Interviewer: The target is a bacterial acylphosphatase: MVARHIIFSGTVQGVGFRFTAHRMAARHQLTGYVRNLSDGTVEMLAQGSAGDIEDCIRDIQQSLIGHIREIKTEEAPPNPRYADFRITF

The starting nanobody is: EVQLVESGGGLVKPGGSLRLSCAASGFTVSTTNMAWFRQAPGKEREFVSAIFYSGSTKYADSVKGRFTISRDNAKNSLYLQMNSLRAEDTAVYYCAALVRIIPSSSSEKWRMYWGQGTLVTVSS

Predicted complex (target, then binder):
Amino acid sequence: MVARHIIFSGTVQGVGFRFTAHRMAARHQLTGYVRNLSDGTVEMLAQGSAGDIEDCIRDIQQSLIGHIREIKTEEAPPNPRYADFRITF
Amino acid sequence: EVQLVESGGGLVKPGGSLRLSCAASGFTVSTTNMAWFRQAPGKEREFVSAIFYSGSTKYADSVKGRFTISRDNAKNSLYLQMNSLRAEDTAVYYCAALVRIIPSSSSEKWRMYWGQGTLVTVSS
Repeated sequence: MVARHIIFSGTVQGVGFRFTAHRMAARHQLTGYVRNLSDGTVEMLAQGSAGDIEDCIRDIQQSLIGHIREIKTEEAPPNPRYADFRITF
Repeated sequence: EVQLVESGGGLVKPGGSLRLSCAASGFTVSTTNMAWFRQAPGKEREFVSAIFYSGSTKYADSVKGRFTISRDNAKNSLYLQMNSLRAEDTAVYYCAALVRIIPSSSSEKWRMYWGQGTLVTVSS
């Protein structure tokens, strides 16, 4: 199990992004969270297999093609307190 | 050095056909979510079609049944077959790709890249 910290940039707020990310993360059985940041980006912490995380990111791209200008990911330490995937604020 | 170069635009009569090509370099088409967009004079750029890493496709309602997106992995190229063209299809057509640009096993970045566009004019 690995974790990734992910920042989505572009026209990503106000377009159903967090609900899409939640659905895709649940489909891939990931744990973590997604939230809007005050700078207009969307932050996602995703935990699971590296392959499932990558597939989730690509599925988010598929659903929101044209809204994403950039995605940045970094390795993060896994946190077992995330038992599901939630939209947070 | 990601590049997308569109070609195949031109003048065509209503009901006619054109095939647009997008030659990609600096990344692999078969593992990348790619799309066609278009921009008509005085309008904002709009989505036309996409082909995803999985091979699945998506089309705007206005082009369903008339346009077909495809890719050729050997030529590292994206295509748009446009049939039954109408005056409202007149636009500059852009190839776009959400490309992975940091080759680190622990860190990745994707960025949207655009081609220069190719003009399609549908006129009597």

Designer: All structures and outcomes here are computed predictions, untested by experiment.

Interviewer: Numbering sequentially along each chain, what does L98F do in the binder's CDR3?

Designer: It is predicted to be neutral, so the parent stays. Leucine rests against target Q61 and I68, and phenylalanine also reaches R69 and I71. Losses elsewhere, including binder K109's salt bridge to target E70, may offset that gain.

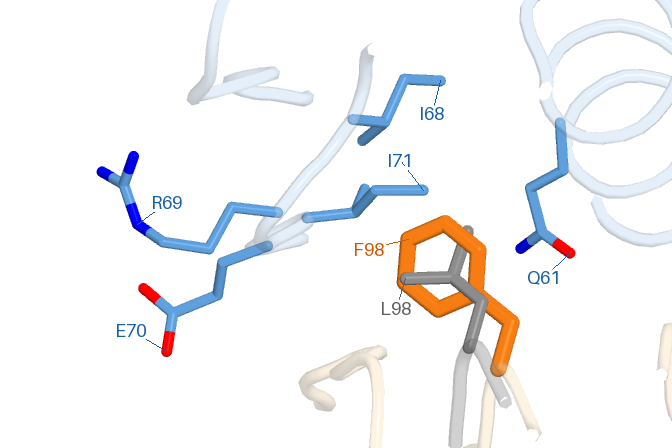
L98F beside target Q61, I68, R69 and I71, with the old side chain gray, the new orange and target residues blue. Throughout, dashed lines are the polar contacts of just the one model drawn; only those that persist from model to model count as bonds in the text.

Interviewer: What about N33D in CDR1 with S106T in CDR3?

Designer: The pair scores far below the parent. Threonine preserves the backbone hydrogen bond to target E75, whereas aspartate loses asparagine's bond to target Q61. That makes N33D the likelier cause, though neither replacement is isolated.

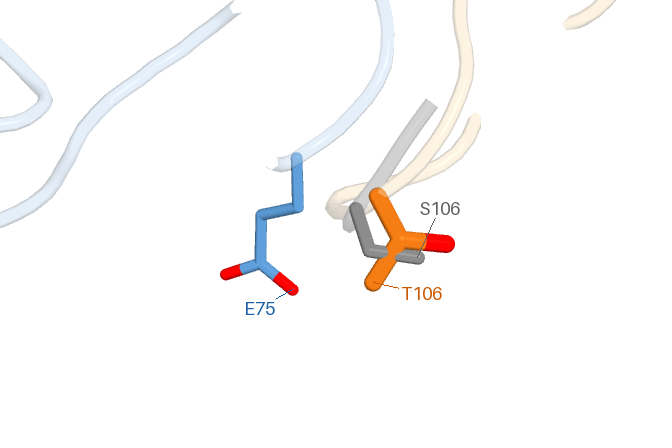
S106T beside target E75.

Interviewer: And L98R with M112E, both in CDR3?

Designer: They are predicted to be strongly deleterious. In the parent, leucine meets target Q61 and I68, and methionine lies against target R69. The variant has no reliable docked position, perhaps because charges suit these packing sites poorly.

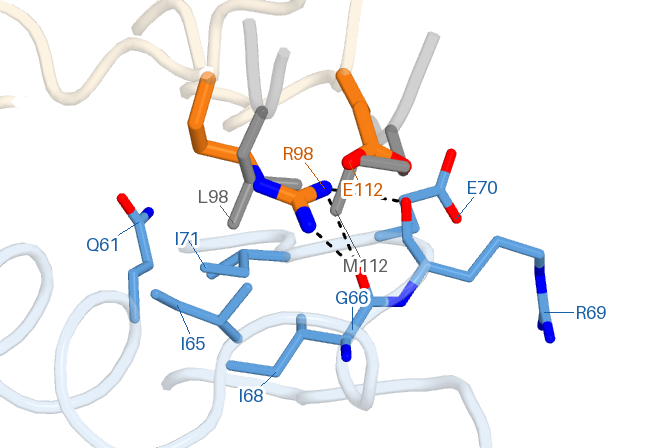
L98R and M112E near target Q61, I68 and R69.

Interviewer: How does K58N in CDR2 fare with K109Y and W110K in CDR3?

Designer: The predicted effect is strongly negative. Binder N58 gains contact with target Q62, but Y109 gives up the salt bridge to target E70. Binder K110 retains the backbone bond to target I71 while losing tryptophan's packing against I57 and I71. Either loss could matter.

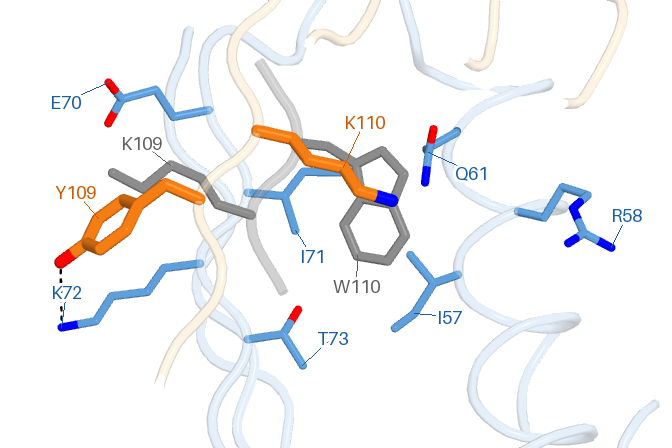
W110K and K109Y near target I57, E70, I71 and K72.

Interviewer: Suppose N33D comes with E108T in CDR3?

Designer: That scores below the parent. Threonine maintains the backbone bonds to target T73, but the bond to target Q61 disappears again, as does binder L98's packing against target I68. Suspicion falls on the recurring aspartate.

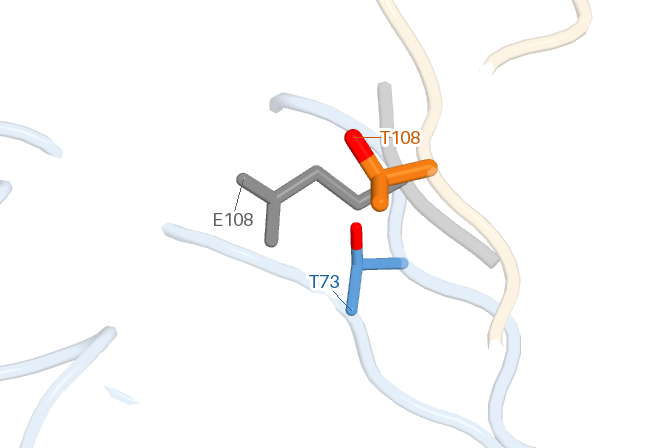
E108T beside target T73.

Interviewer: What happens with L98S alone?

Designer: It is predicted to destabilize the complex severely, and no convincing binding arrangement emerges. Serine is probably too small and polar to fill leucine's place against target Q61 and I68.

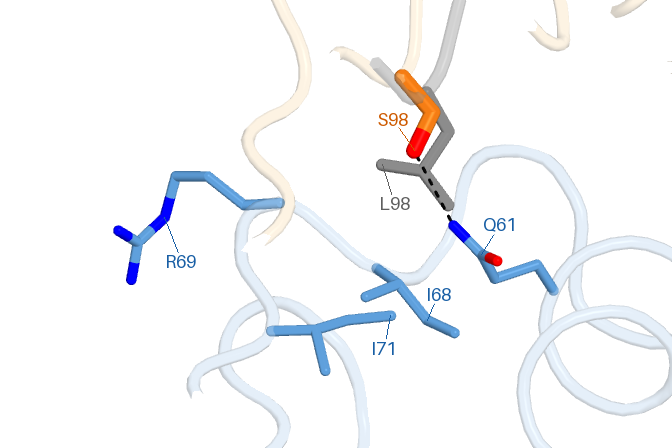
L98S near target Q61, I68, R69 and I71.

Interviewer: And E108S alone?

Designer: This replacement is predicted to be beneficial and joins the parent. Glutamate sits near target E54, another negative charge. Serine keeps the backbone bonds to target T73 and adds a side-chain hydrogen bond there. Both that bond and the relief of repulsion plausibly help.

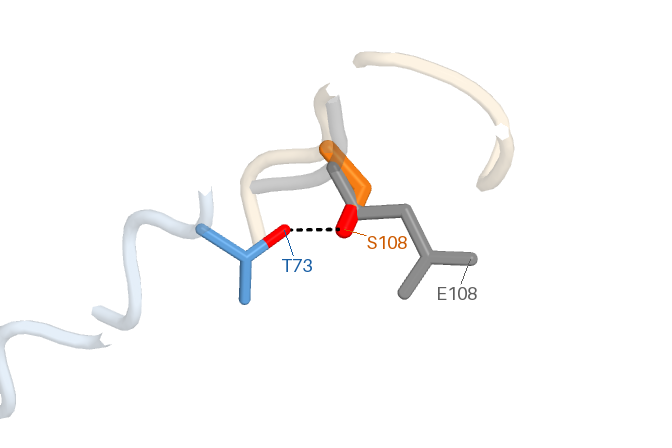
E108S beside target T73.

Interviewer: The next round combines N33D with Y53W and S56G in CDR2. What follows?

Designer: It scores far below the new parent. The original residues hydrogen-bond to target Q61, R58 and Q62, respectively, along a helix. The variant cannot be placed with confidence, so its contacts cannot apportion the blame.

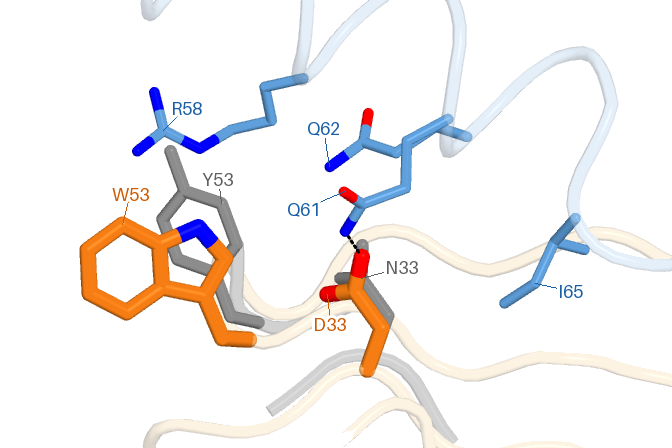
N33D and Y53W near target R58, Q61, Q62 and I65.

Interviewer: What does W110Y do?

Designer: It is predicted to be highly deleterious. Tyrosine keeps tryptophan's contacts with target Q61 and I71 and adds a hydrogen bond to E54, while binder S108 loses a backbone bond to target T73. These changes hardly explain so large a drop.

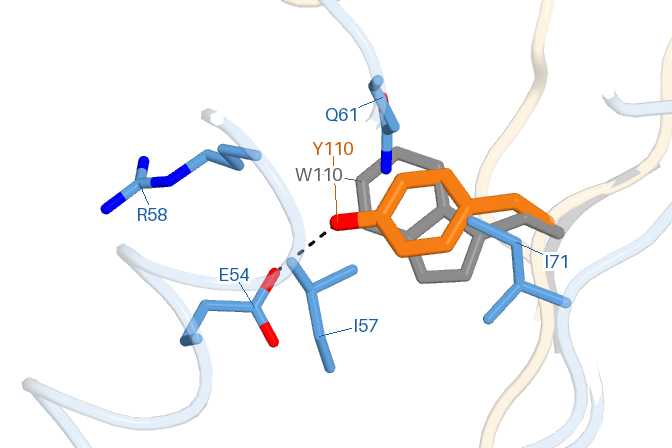
W110Y near target E54, I57, Q61 and I71.

Interviewer: How about L98T, R100G and W110L together in CDR3?

Designer: They are predicted to destabilize the complex greatly, leaving its geometry uncertain. Glycine cannot form arginine's salt bridge to target E54, and the other replacements shrink side chains that lie against target Q61. Any of them could contribute.

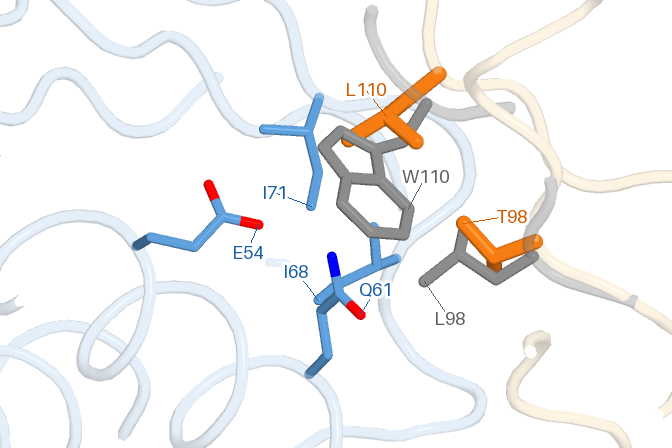
W110L and L98T, laid onto the parent's pose, near target E54, Q61, I68 and I71.

Interviewer: And S56G by itself?

Designer: It scores about level with the parent, which is retained. Serine's hydrogen bond to target Q62 vanishes, so that bond appears dispensable here.

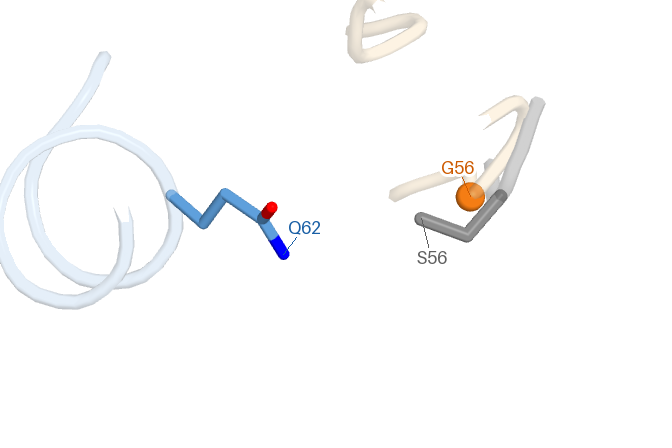
S56G beside target Q62.

Interviewer: What if Y53W is paired with N33A?

Designer: The predicted effect is positive, and both carry forward. Tryptophan trades tyrosine's hydrogen bond to target R58 for broader packing across R58, Q61 and Q62. Alanine gives up the bond to target Q61, suggesting that aspartate's earlier trouble involves its charge more than that missing bond. Neither replacement can take sole credit.

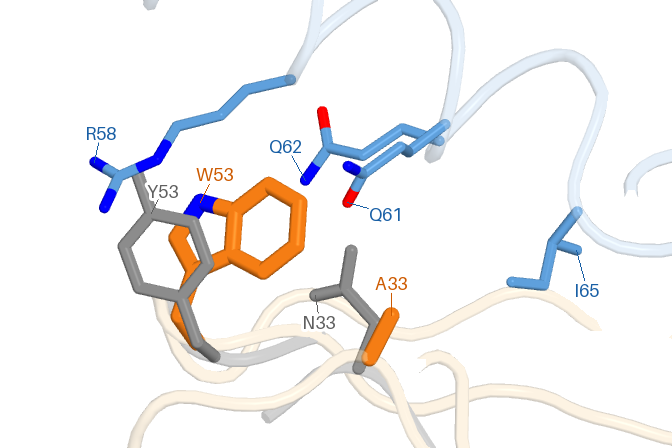
Y53W and N33A near target R58, Q61, Q62 and I65.

Interviewer: What comes of F52T in CDR2 with S105E and S108Y in CDR3?

Designer: The combination scores below the parent. Threonine keeps phenylalanine's contact with target Q62 but loses I65. Binder E105 loses a backbone hydrogen bond to target R4, while Y108 adds packing against target R4 and T73, apparently too little to compensate.

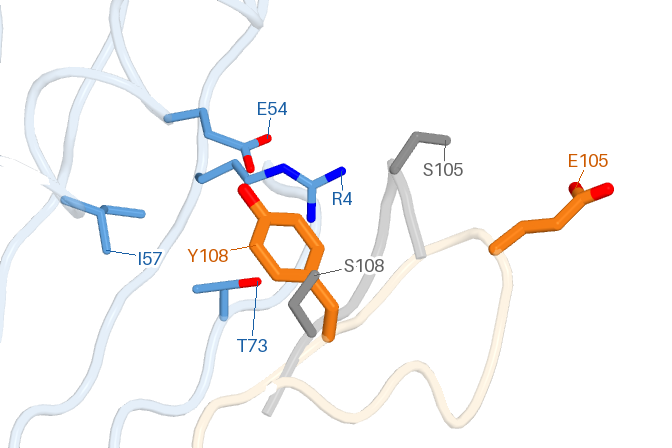
S108Y and S105E near target R4, E54, I57 and T73.

Interviewer: And F52I alone?

Designer: It is predicted to be deleterious. Isoleucine also touches target Q62 but misses I65, and binder L98 loses its own contact with I65. The aromatic ring seems to offer a reach that smaller side chains lack, even hydrophobic ones.

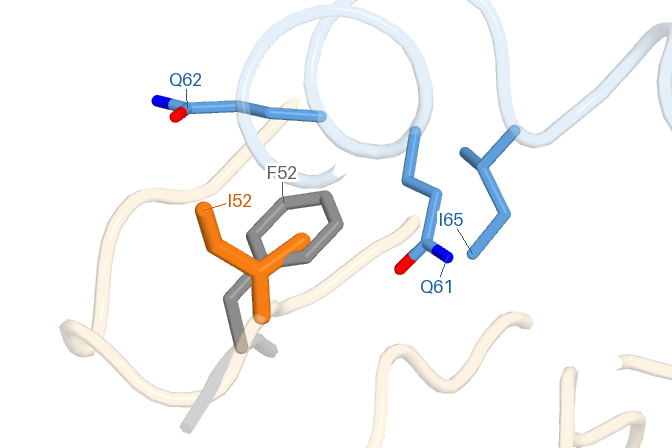
F52I near target Q61, Q62 and I65.

Interviewer: How does a round with R100L, P103L and W110Y in CDR3 turn out?

Designer: It is predicted to stabilize the complex, and the variant becomes the parent. Binder L100 abandons the salt bridge to target E54, and L103 only grazes target K72, where proline has no stable contact. Tyrosine keeps the packing against target I57 and I71, adds Q61 and hydrogen-bonds to E54.

That bond also forms with W110Y alone, so it cannot explain the reversal. Removing binder R100 may leave E54 freer to partner tyrosine, but P103L or the inherited N33A and Y53W could also matter.

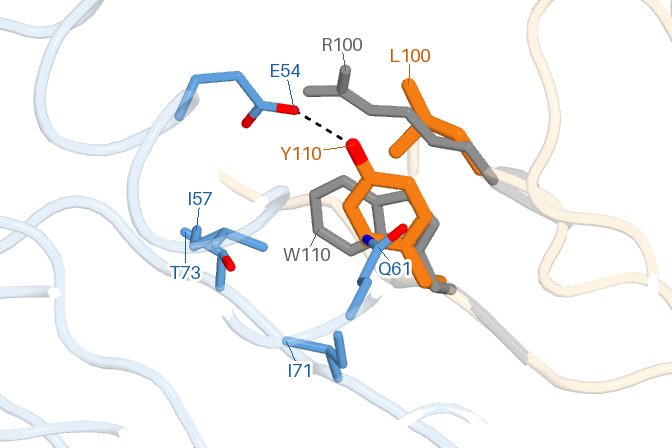
W110Y and R100L near target E54, I57, Q61 and I71.

Interviewer: What about L98T on this parent?

Designer: The predicted effect is sharply negative. Leucine nestles against target Q61, I65 and I68, whereas threonine only brushes Q61. Hydrogen bonds from CDR2 to target Q62 and S63 also disappear, suggesting that leucine helps seat the wider interface.

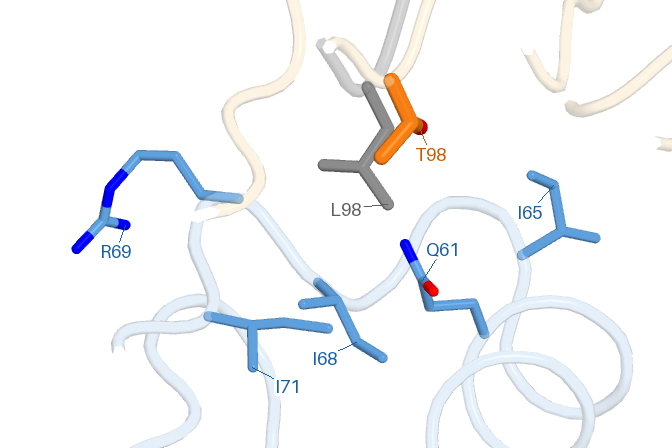
L98T near target Q61, I65 and I68.

Interviewer: Which design is best overall?

Designer: The one carrying N33A, Y53W, R100L, P103L, E108S and W110Y. It scores far above the start, with a confidently predicted interface: EVQLVESGGGLVKPGGSLRLSCAASGFTVSTTAMAWFRQAPGKEREFVSAIFWSGSTKYADSVKGRFTISRDNAKNSLYLQMNSLRAEDTAVYYCAALVLIILSSSSSKYRMYWGQGTLVTVSS

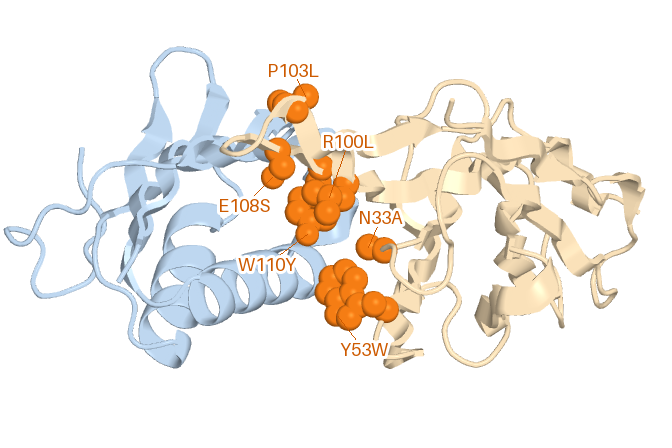
The final complex, with the target pale blue, the binder pale orange and side chains that differ from the start as orange spheres.

Interviewer: What does this target want from a binder?

Designer: The predictions favor hydrophobic cover for the target's helical face. Binder position 98 needs a bulky nonpolar side chain, leucine or phenylalanine, against target Q61 and I68. Phenylalanine at binder 52 reaches target Q62 and I65, and tryptophan at 53, paired with alanine at 33, covers target R58 and Q61. The binder's framework F37 and F47 meet target G66 and I65.

Along the target's strand, binder positions 106, 108, 110 and 112 make backbone bonds to E75, T73, I71 and R69. Serine is favored at 108 and an aromatic at 110, with tyrosine favored only alongside the other final replacements.

The predictions argue against small polar or charged residues at binder 98, smaller side chains at 52, glutamate at 108 near target E54, and probably aspartate at 33.